# Mutations in an antibody Fv designed against 6-carboxy-5,6,7,8-tetrahydropterin synthase

The target is bacterial 6-carboxy-5,6,7,8-tetrahydropterin synthase.

Target sequence: MPWLLKIVDSFGAAHFLRNYRGKCENLHGHNWRVELEVFGDKLDKTGLVLDFKLLKRILKEVLDRLDHRLINEIEPFDKINPSSENIARFIFEEVAGKLPEGVKVHSVTVWESDSACAKYFQE

Starting Fv, with each chain numbered sequentially: VH: EVQLVQSGAEVKKPGASVKVSCKASGYTKTGPYAHWVRQAPGQGLEWIGYIYPYFGVTTYRRKFQGRVTMTADTSTSTVYMELSSLRSEDTAVYYCARPGGNYFPGTLAYWGQGTLVTVSS VL: DVQVTQSPSSLSASVGDRVTITCRSSQSLLNKKGKNLLSWYLHKPGKAPQLLIYEASNRASGVPDRFSGSGSGTDFTLTISSLQPEDFATYYCQQYHRKPYTFGQGTKVEIK

Predicted complex (target, then binder):
């Protein structure tokens, strides 16, 4: 039976969606809320899957690349639309590359507003 | 820790194509981008381009545009570079390289062993 | 394209010498976050290149303290404070601020 760890963070950034007819085609900003879930099936000698301080630092390092910027200027978003779906996957894959062995990303949820989010996850 | 293992040396005739593979094995703590760099005999290092495997997004140096194709099979942790319409000046050692997870995408922390491609008539 | 030019193209030195290699960029490599996007690599024949320095001045993991990088904007320096036998190699700078990413022509450090 694995354990699931969840943390929450946020960043502020601007974006626009290319080839979209509507409000999102124009440059606008969000305070993005990010929920990260990771899992592991083993505890260390102190009873932890992963130290929350480390997990928070990993997420912050990824979010700092987007924070206070136009996301459309940041690779790969210079080539793909920075939709909430693509941002969620970007964060998922970037965090996955930073986790220690034995801990895997379960999901990333990105809230563009209080009422709308996208989640990228692996079953 | 991280190993990038490339396919073996190739000998090709002018006008042919070559496809080089690069598989990440072992515990991998890299950024998602995979780069290709080559070194012709007696020359310096030359960046060819990169692929972001999860989105299939590629960027190629202009001189290779139209002749190079980079692809990825994320299920096997393998990226590929195919170079077509080979010329003798394409004779080189071809390296795959990847950034560290905490580095900018262009900082090449991990390198494959290299693949010699020889183009001769 | 951003060109990076190394100097000298080669040099001869003895074990224990202080070695300085320069890299000049045709454009500033300073990004909006205040980082200089320049790396230094060591390359020996028959081996893959090895990252030494990233962001102009940060040593990569496992790189000895005798290697240091400095500079900002367009002018950068790699210094080897006391050359060791394993340091005889070709050194490359690389900019990664603008695509295409480009390497310097190389500086070959040879035993005197």
């Amino acid at each position: 039976m694995p354990w699931l760890l969840k943390i929450v963070d946020s960043f502020g950034a601007a974006h626009f969606l290319r080839n979209y007819r509507g409000k999102c085609e124009n440059l606008h900003g969000h305070n993005w809320r990010v929920e990260l879930e990771v899992f592991g099936d083993k505890l260390d000698k102190t009873g932890l899957v992963l130290d929350f301080k480390l997990l928070k630092r990993i997420l912050k390092e990824v979010l700092d690349r987007l924070d206070h910027r136009l996301i459309n200027e940041i690779e790969p978003f210079d080539k793909i639309n920075p939709s909430s779906e693509n941002i969620a996957r970007f964060i998922f894959e970037e965090v996955a590359g930073k986790l220690p062995e034995g801990v895997k990303v379960h999901s990333v949820t990105v809230w563009e507003s209080d009422s709308a989010c996208a989640k990228y996850f692996q079953e | 820790e991280v190993q990038l293992v490339q396919s073996g040396a190739e000998v090709k005739k002018p006008g042919a194509s070559v496809k080089v593979s690069c598989k990440a094995s072992g515990y991998t703590k890299t950024g998602p981008y995979a780069h290709w760099v080559r070194q012709a005999p007696g020359q310096g290092l030359e960046w060819i381009g990169y692929i972001y495997p999860y989105f299939g997004v590629t960027t190629y140096r202009r001189k290779f545009q139209g002749r190079v194709t980079m692809t990825a099979d994320t299920s096997t942790s393998t990226v590929y570079m195919e170079l077509s319409s080979l010329r003798s000046e394409d004779t080189a050692v071809y390296y795959c390289a990847r950034p560290g997870g905490n580095y900018f995408p262009g900082t090449l922390a991990y390198w494959g062993q290299g693949t010699l491609v020889t183009v001769s008539s | 394209d951003v060109q990076v030019t190394q100097s000298p193209s080669s040099l001869s030195a003895s074990v224990g010498d202080r070695v300085t290699i320069t890299c000049r960029s045709s454009q500033s490599l300073l990004n909006k976050k205040g980082k200089n996007l320049l790396s230094w690599y060591l390359h020996k024949p028959g081996k893959a290149p090895q990252l030494l320095i990233y962001e102009a001045s940060n040593r990569a993991s496992g790189v000895p303290d005798r290697f240091s990088g400095s500079g900002s904007g367009t002018d950068f320096t790699l210094t080897i404070s006391s050359l060791q036998p394993e340091d005889f190699a070709t050194y490359y700078c690389q900019q990664y601020h603008r695509k295409p990413y480009t390497f310097g022509q190389g500086t070959k450090v040879e035993i005197k």

All structures and all effects of mutation described here come from computational prediction, not from measurement.

Mutant 1. H:Lys29 to Asp in CDR-H1 and H:Tyr50 to Arg in CDR-H2 are made in the starting Fv, the initial working design (H: and L: mark its heavy and light chains; unprefixed residues are the target's). The lysine only grazes Gly97, while the tyrosine hydrogen-bonds to Glu75. Predicted binding is weaker, and neither mutation is kept. The mutant cannot be placed reliably on the target, so its contacts are unknown. An aspartate may be unwelcome near this glutamate-rich surface, or arginine may fit poorly in place of the ring, but the effects cannot be separated.

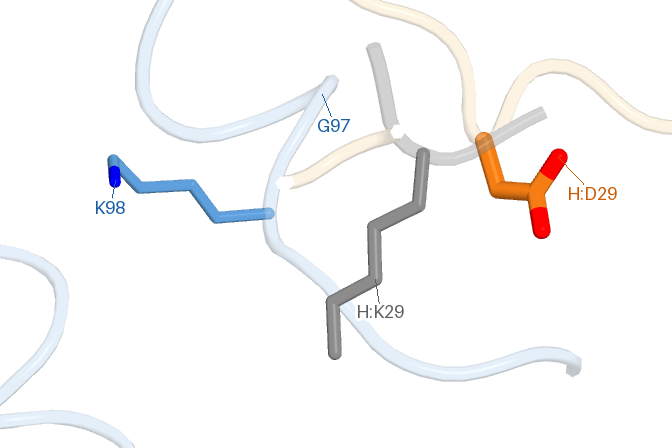
H:Lys29 to Asp beside target Gly97 and Lys98, with the old side chain in gray, the new one in orange and target residues in blue. Here and below, any dashes link polar atoms that lie close in one sampled model; a bond that most other predictions lack is treated as absent in the text.

Mutant 2. H:Pro53 to Arg changes a CDR-H2 residue that has no consistent contact with the target. The mutation is predicted to stabilize the complex greatly, and this mutant becomes the working design. The arginine makes no lasting contact either, so direct interactions do not explain the gain. Removing proline may let the loop seat its neighboring aromatic residues better, or the added positive charge may complement the acidic site from a distance.

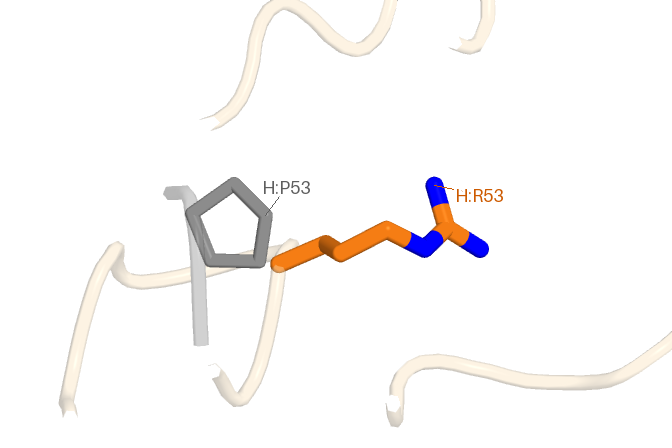
H:Pro53 to Arg, with no target residue near enough to be drawn.

Mutant 3. H:Tyr33 to Lys replaces a CDR-H1 ring that rests against Glu75 and hydrogen-bonds to it. Predicted binding is essentially unchanged, and the working design keeps its tyrosine. The lysine forms a salt bridge with Glu75, while H:Thr59 loses its hydrogen bond to Lys79. The new charge pair may roughly repay the lost interactions, suggesting that Glu75 accepts more than one kind of partner here.

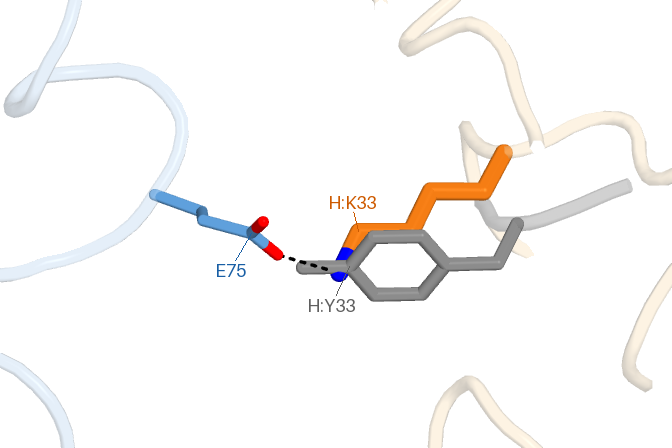
H:Tyr33 to Lys, shown with target Glu75.

Mutant 4. H:Tyr52 to Ile and H:Phe55 to Asp are combined in CDR-H2. The tyrosine lies against Pro76 and hydrogen-bonds to Glu94, and the phenylalanine nestles among Pro76, Ile80, Arg89 and Phe90. The calculation strongly disfavors the pair, which is dropped. No dependable bound arrangement emerges. A carboxylate is probably costly to bury in the largely nonpolar patch around H:Phe55, and isoleucine has no side-chain donor for Glu94, so either mutation could contribute.

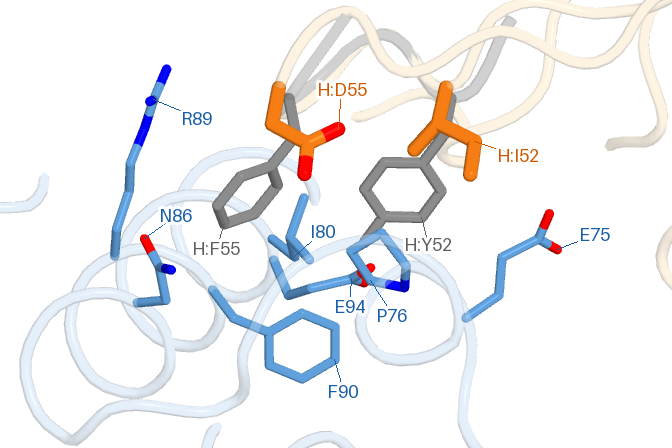
H:Tyr52 to Ile and H:Phe55 to Asp, overlaid on the earlier design's pose, with target Glu75, Pro76, Ile80, Asn86, Arg89, Phe90 and Glu94.

Mutant 5. H:Lys29 to Trp alters a residue that, in the current working design, hydrogen-bonds to the backbone of Ala96 and leans on Gly97 in a target helix. This mutant is predicted to bind worse, so the lysine stays. The tryptophan finds no stable partner. H:Tyr33 also loses its packing and hydrogen bond with Glu75, although H:Thr59 gains a hydrogen bond to that glutamate. A flexible chain ending in an amine probably reaches the target backbone more readily than a bulky indole does.

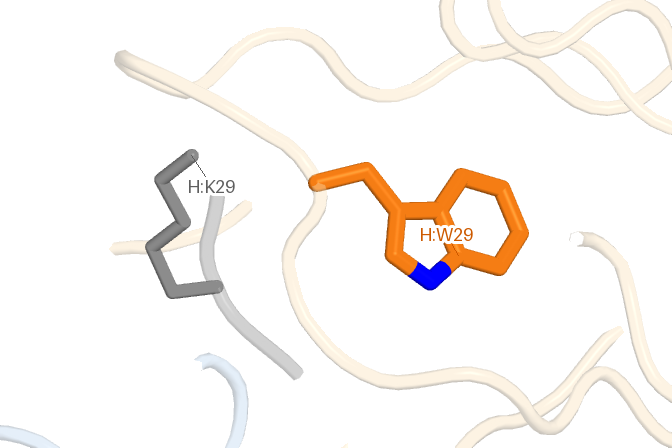
H:Lys29 to Trp, with the earlier binder overlaid on the new pose and no target residue near enough to be drawn.

Mutant 6. H:Tyr52 to Arg and H:Phe55 to Val replace the rings that touch Pro76 and Glu94 in the first case, and Pro76, Ile80, Arg89 and Phe90 in the second. Predicted binding is much weaker, and the working design stands. The arginine packs against Pro76 and Phe90 and forms salt bridges with Glu93 and Glu94, but the valine reaches only Ile80, and H:Tyr27 no longer rests on Glu101. The new charge pairs apparently cannot make up for the lost aromatic packing, although the share of each mutation is unknown.

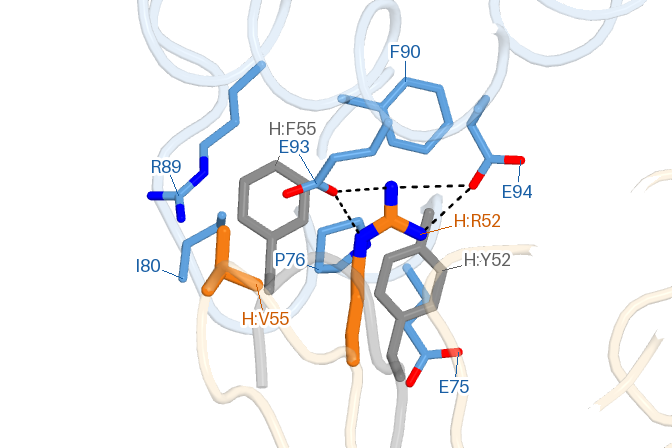
H:Tyr52 to Arg and H:Phe55 to Val among target Glu75, Pro76, Ile80, Arg89, Phe90, Glu93 and Glu94.

Mutant 7. H:Tyr33 to Trp is paired with H:Val57 to Ala in CDR-H2. The tyrosine engages Glu75 through packing and a hydrogen bond, and the valine sits against Lys79. Together the mutations are predicted to destabilize the complex severely, and both are discarded. The tryptophan lies against Glu75 and Pro76 and hydrogen-bonds to Glu94, the alanine touches Ile80, and L:Lys99 gains contact with Glu75. These contacts do not readily explain so large a loss. The missing hydrogen bond to Glu75, the larger ring or the reduced cover over Lys79 could each play a part.

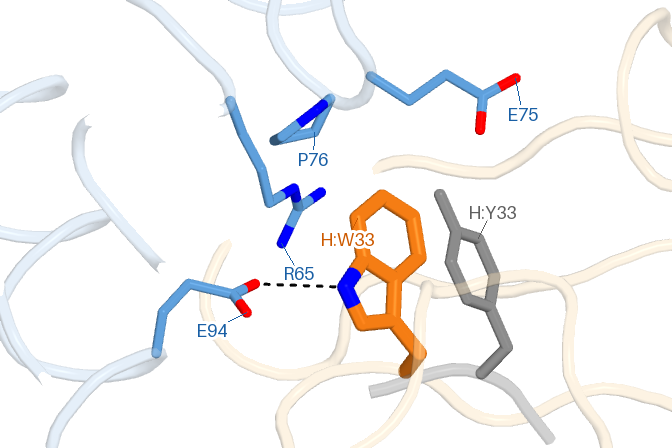
H:Tyr33 to Trp with target Arg65, Glu75, Pro76 and Glu94.

Mutant 8. H:Tyr27 to Val in CDR-H1 accompanies H:Phe55 to Ile. The tyrosine hydrogen-bonds to the backbone of Leu99 and rests on Glu101 in a target loop, while the phenylalanine covers Pro76, Ile80, Arg89 and Phe90. The mutant is predicted to bind far worse and is set aside. Its position on the target is too uncertain for contacts to be assigned. Both replacements are hydrophobic, which suggests that nonpolar character alone cannot substitute for the reach and flat shape of a ring at one or both positions.

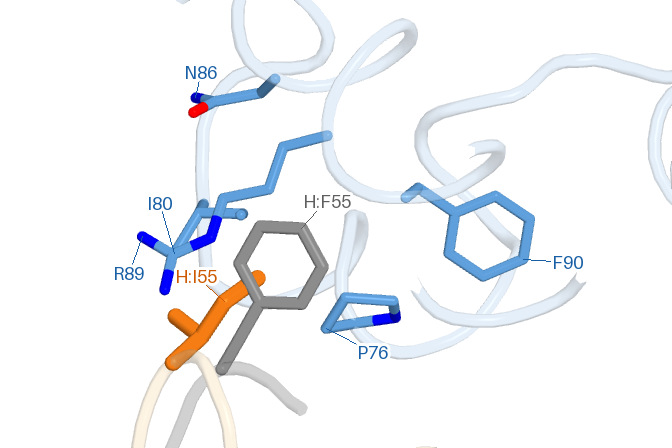
H:Phe55 to Ile with target Pro76, Ile80, Asn86, Arg89 and Phe90.

Mutant 9. H:Tyr50 to Pro exchanges a side chain that both packs against Glu75 and hydrogen-bonds to it. The mutation is disfavored by the calculation and is not carried forward. Proline makes no persistent contact with the target. The loss probably reflects the missing interaction with Glu75, and proline may also distort the backbone at the base of CDR-H2.

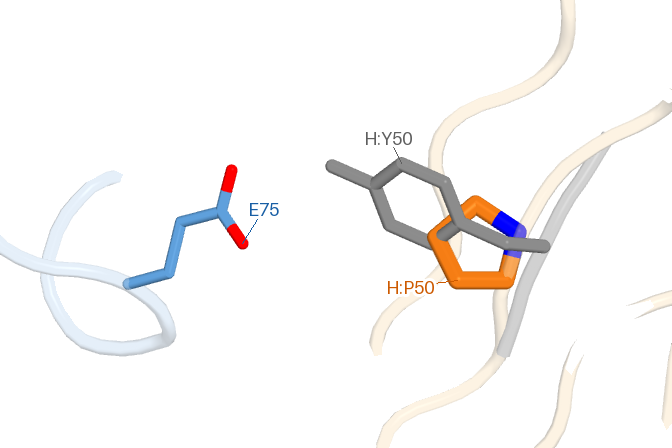
H:Tyr50 to Pro beside target Glu75.

Mutant 10. H:Thr58 to Asn in CDR-H2 is combined with H:Phe104 to Gln in CDR-H3. The threonine hydrogen-bonds through its backbone to Lys79, and the phenylalanine has no regular contact with the target. Predicted binding is stronger, and both mutations join H:Arg53 in the working design. The asparagine keeps the same backbone bond and the glutamine likewise has no steady partner, so the contacts leave the gain unexplained. An indirect effect on loop conformation is possible, but it cannot be assigned to either mutation.

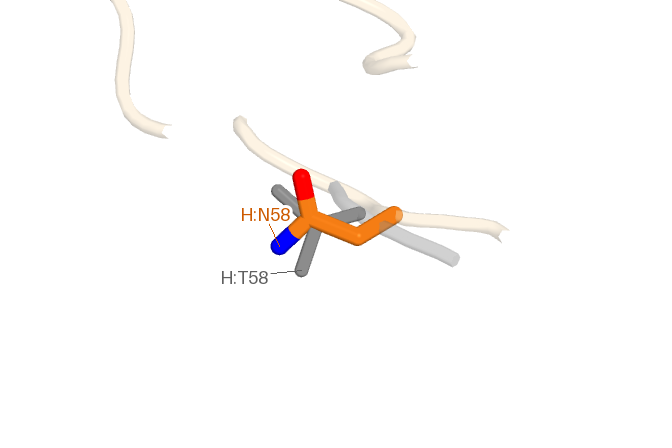
H:Thr58 to Asn, shown without target residues.

Mutant 11. H:Tyr27 to Phe removes the hydroxyl from a residue that now hydrogen-bonds to the backbones of Leu99 and Glu101 and packs against Glu101. The calculation neither favors nor disfavors the mutation appreciably, and tyrosine is retained. The phenylalanine has no sustained target contact, and H:Lys29 loses a hydrogen bond to the Leu99 backbone. These interactions with the target loop therefore seem to contribute little.

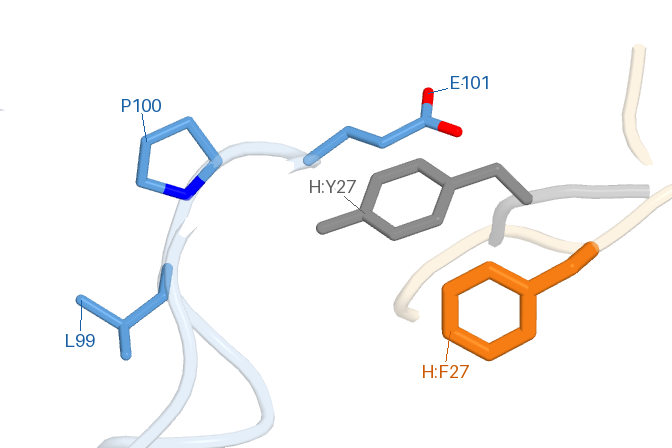
H:Tyr27 to Phe near target Leu99, Pro100 and Glu101.

Mutant 12. H:Val57 to Tyr enlarges a side chain that now fits against Pro76, Lys79 and Ile80. It is predicted to destabilize the complex markedly, leaving the working design unchanged. The tyrosine keeps those neighbors and adds packing and hydrogen bonds with Glu75 and Asp78, while H:Pro32 gains contact with Glu94. However, H:Tyr33 loses its hold on Glu75, and H:Lys29 loses its bond to the Leu99 backbone. The large ring probably competes with H:Tyr33 and shifts CDR-H1, so that richer local contacts come at the expense of the overall fit.

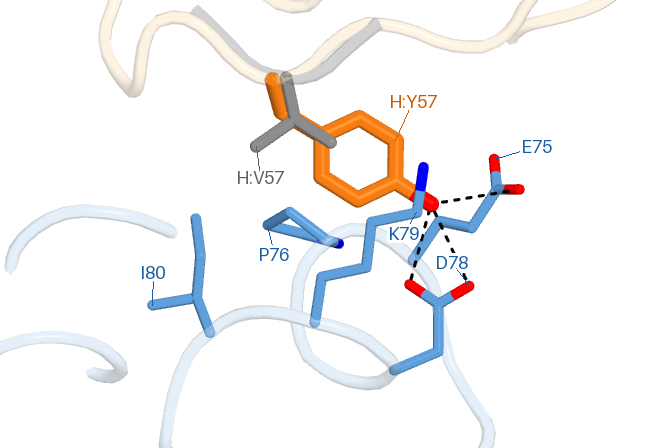
H:Val57 to Tyr with target Glu75, Pro76, Asp78, Lys79 and Ile80.

Mutant 13. H:Tyr50 to Phe and H:Phe55 to Leu are made together. The tyrosine packs and hydrogen-bonds with Glu75, and the original phenylalanine contacts Pro76, Ile80, Asn86, Arg89 and Phe90. Predicted binding is far weaker, and neither mutation is adopted. The prediction does not settle on a trustworthy complex. Although both substitutions are conservative, one removes the hydroxyl that serves Glu75 and the other removes a broad aromatic face, and either or both may account for the loss.

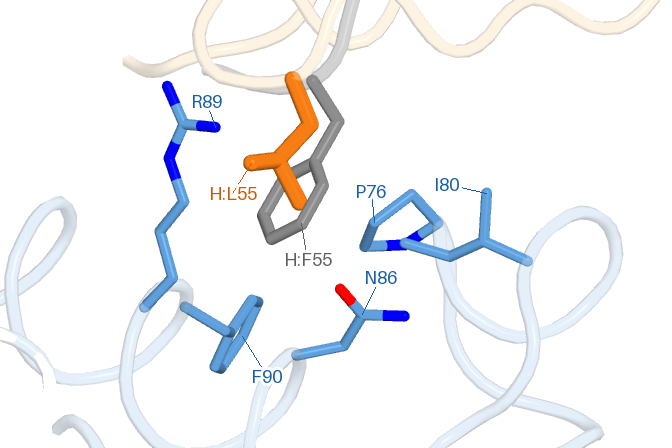
H:Phe55 to Leu among target Pro76, Ile80, Asn86, Arg89 and Phe90.

Mutant 14. H:Val57 to Thr swaps a methyl group for a hydroxyl on the side chain adjoining Pro76, Lys79 and Ile80. The mutant is predicted to bind better and becomes the working design. Threonine stays against Lys79 and Ile80, no longer packs against Pro76, and shows no new hydrogen bond to the target. It may suit this partly polar spot because it keeps the compact, branched shape of valine while being easier to solvate.

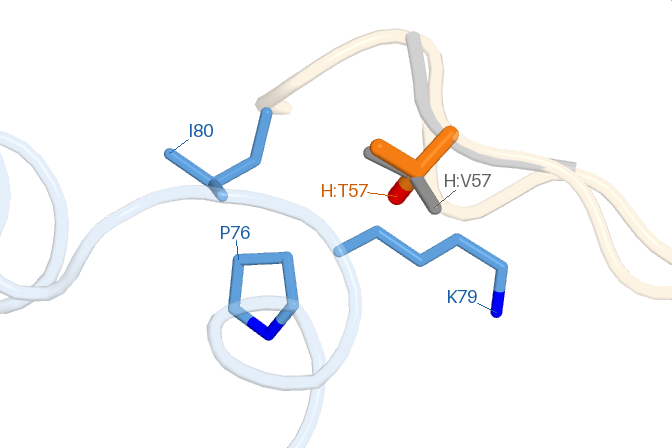
H:Val57 to Thr beside target Pro76, Lys79 and Ile80.

Mutant 15. H:Tyr52 to Asn is combined with H:Gln104 to Phe, which restores the starting CDR-H3 residue. The tyrosine lies against Glu75 and Pro76 and hydrogen-bonds to Glu94, whereas the glutamine has no consistent partner on the target. The pair is heavily disfavored by the calculation and is not kept. The asparagine only brushes Pro76, and the phenylalanine again makes no lasting contact. H:Tyr33 trades its hydrogen bond to Glu75 for bonds to Arg65 and Glu94 and packs against Glu94, while H:Lys29 loses its bonds to the Ala96 and Leu99 backbones. Loss of the H:Tyr52 ring plausibly drives this rearrangement, but the reversion may also contribute.

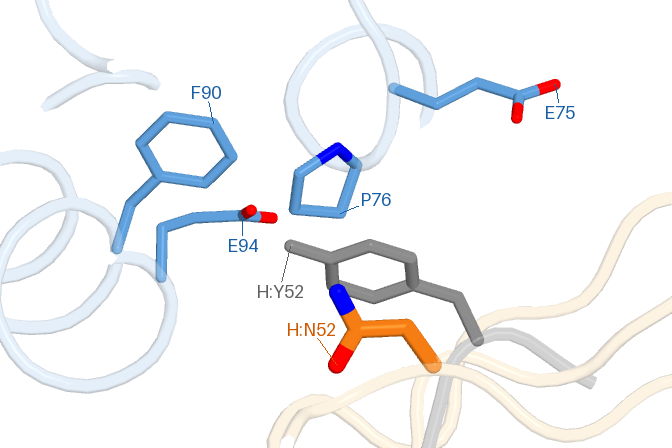
H:Tyr52 to Asn with target Glu75, Pro76, Phe90 and Glu94.

The best design overall is mutant 14, which carries H:Pro53 to Arg, H:Val57 to Thr, H:Thr58 to Asn and H:Phe104 to Gln. It is predicted to bind far better than the starting Fv, and its interface is modelled with confidence.

Final sequence: VH: EVQLVQSGAEVKKPGASVKVSCKASGYTKTGPYAHWVRQAPGQGLEWIGYIYRYFGTNTYRRKFQGRVTMTADTSTSTVYMELSSLRSEDTAVYYCARPGGNYQPGTLAYWGQGTLVTVSS VL: DVQVTQSPSSLSASVGDRVTITCRSSQSLLNKKGKNLLSWYLHKPGKAPQLLIYEASNRASGVPDRFSGSGSGTDFTLTISSLQPEDFATYYCQQYHRKPYTFGQGTKVEIK

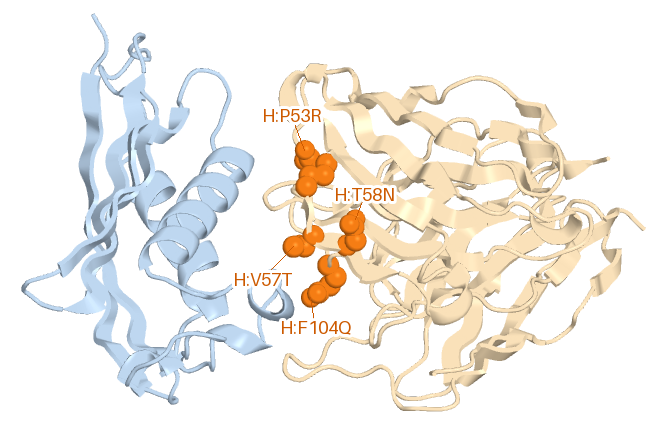
The whole final complex, with the target in pale blue, the binder in pale orange and the side chains that differ from the start as orange spheres.

The predictions favor an interface carried by CDR-H2 and supported by CDR-H1, with aromatic side chains at its center. H:Phe55 covers the patch formed by Pro76, Ile80, Asn86, Arg89 and Phe90, and H:Tyr52 spans from the loop at Glu75 and Pro76 to the helix at Glu94. Every mutant lacking either ring is predicted to bind far worse, although each also carries a second mutation. H:Tyr54 lies against Glu93 and Glu94 and bonds through its backbone to Arg89, and H:Thr59 hydrogen-bonds to Lys79, but neither is tested by mutation.

Around this center, the calculation favors hydrogen-bond donors for Glu75: tyrosine at H:50, and tyrosine or, about equally, lysine at H:33. It prefers lysine at H:29, where the side chain reaches the backbones of Ala96 and Leu99, and a small branched residue at H:57, with threonine ahead of valine. The hydroxyl of H:Tyr27 appears dispensable. H:Arg53 is strongly favored despite having no steady target contact, and H:Asn58 with H:Gln104 is favored as a pair without adding any, so positions outside the direct side-chain contacts also deserve attention.

The predictions argue against replacing the central rings, placing proline at H:50, or putting a bulky aromatic residue at H:29 or H:57. New salt bridges and hydrogen bonds do not by themselves strengthen predicted binding when they come at the cost of existing packing or of the interactions with Glu75.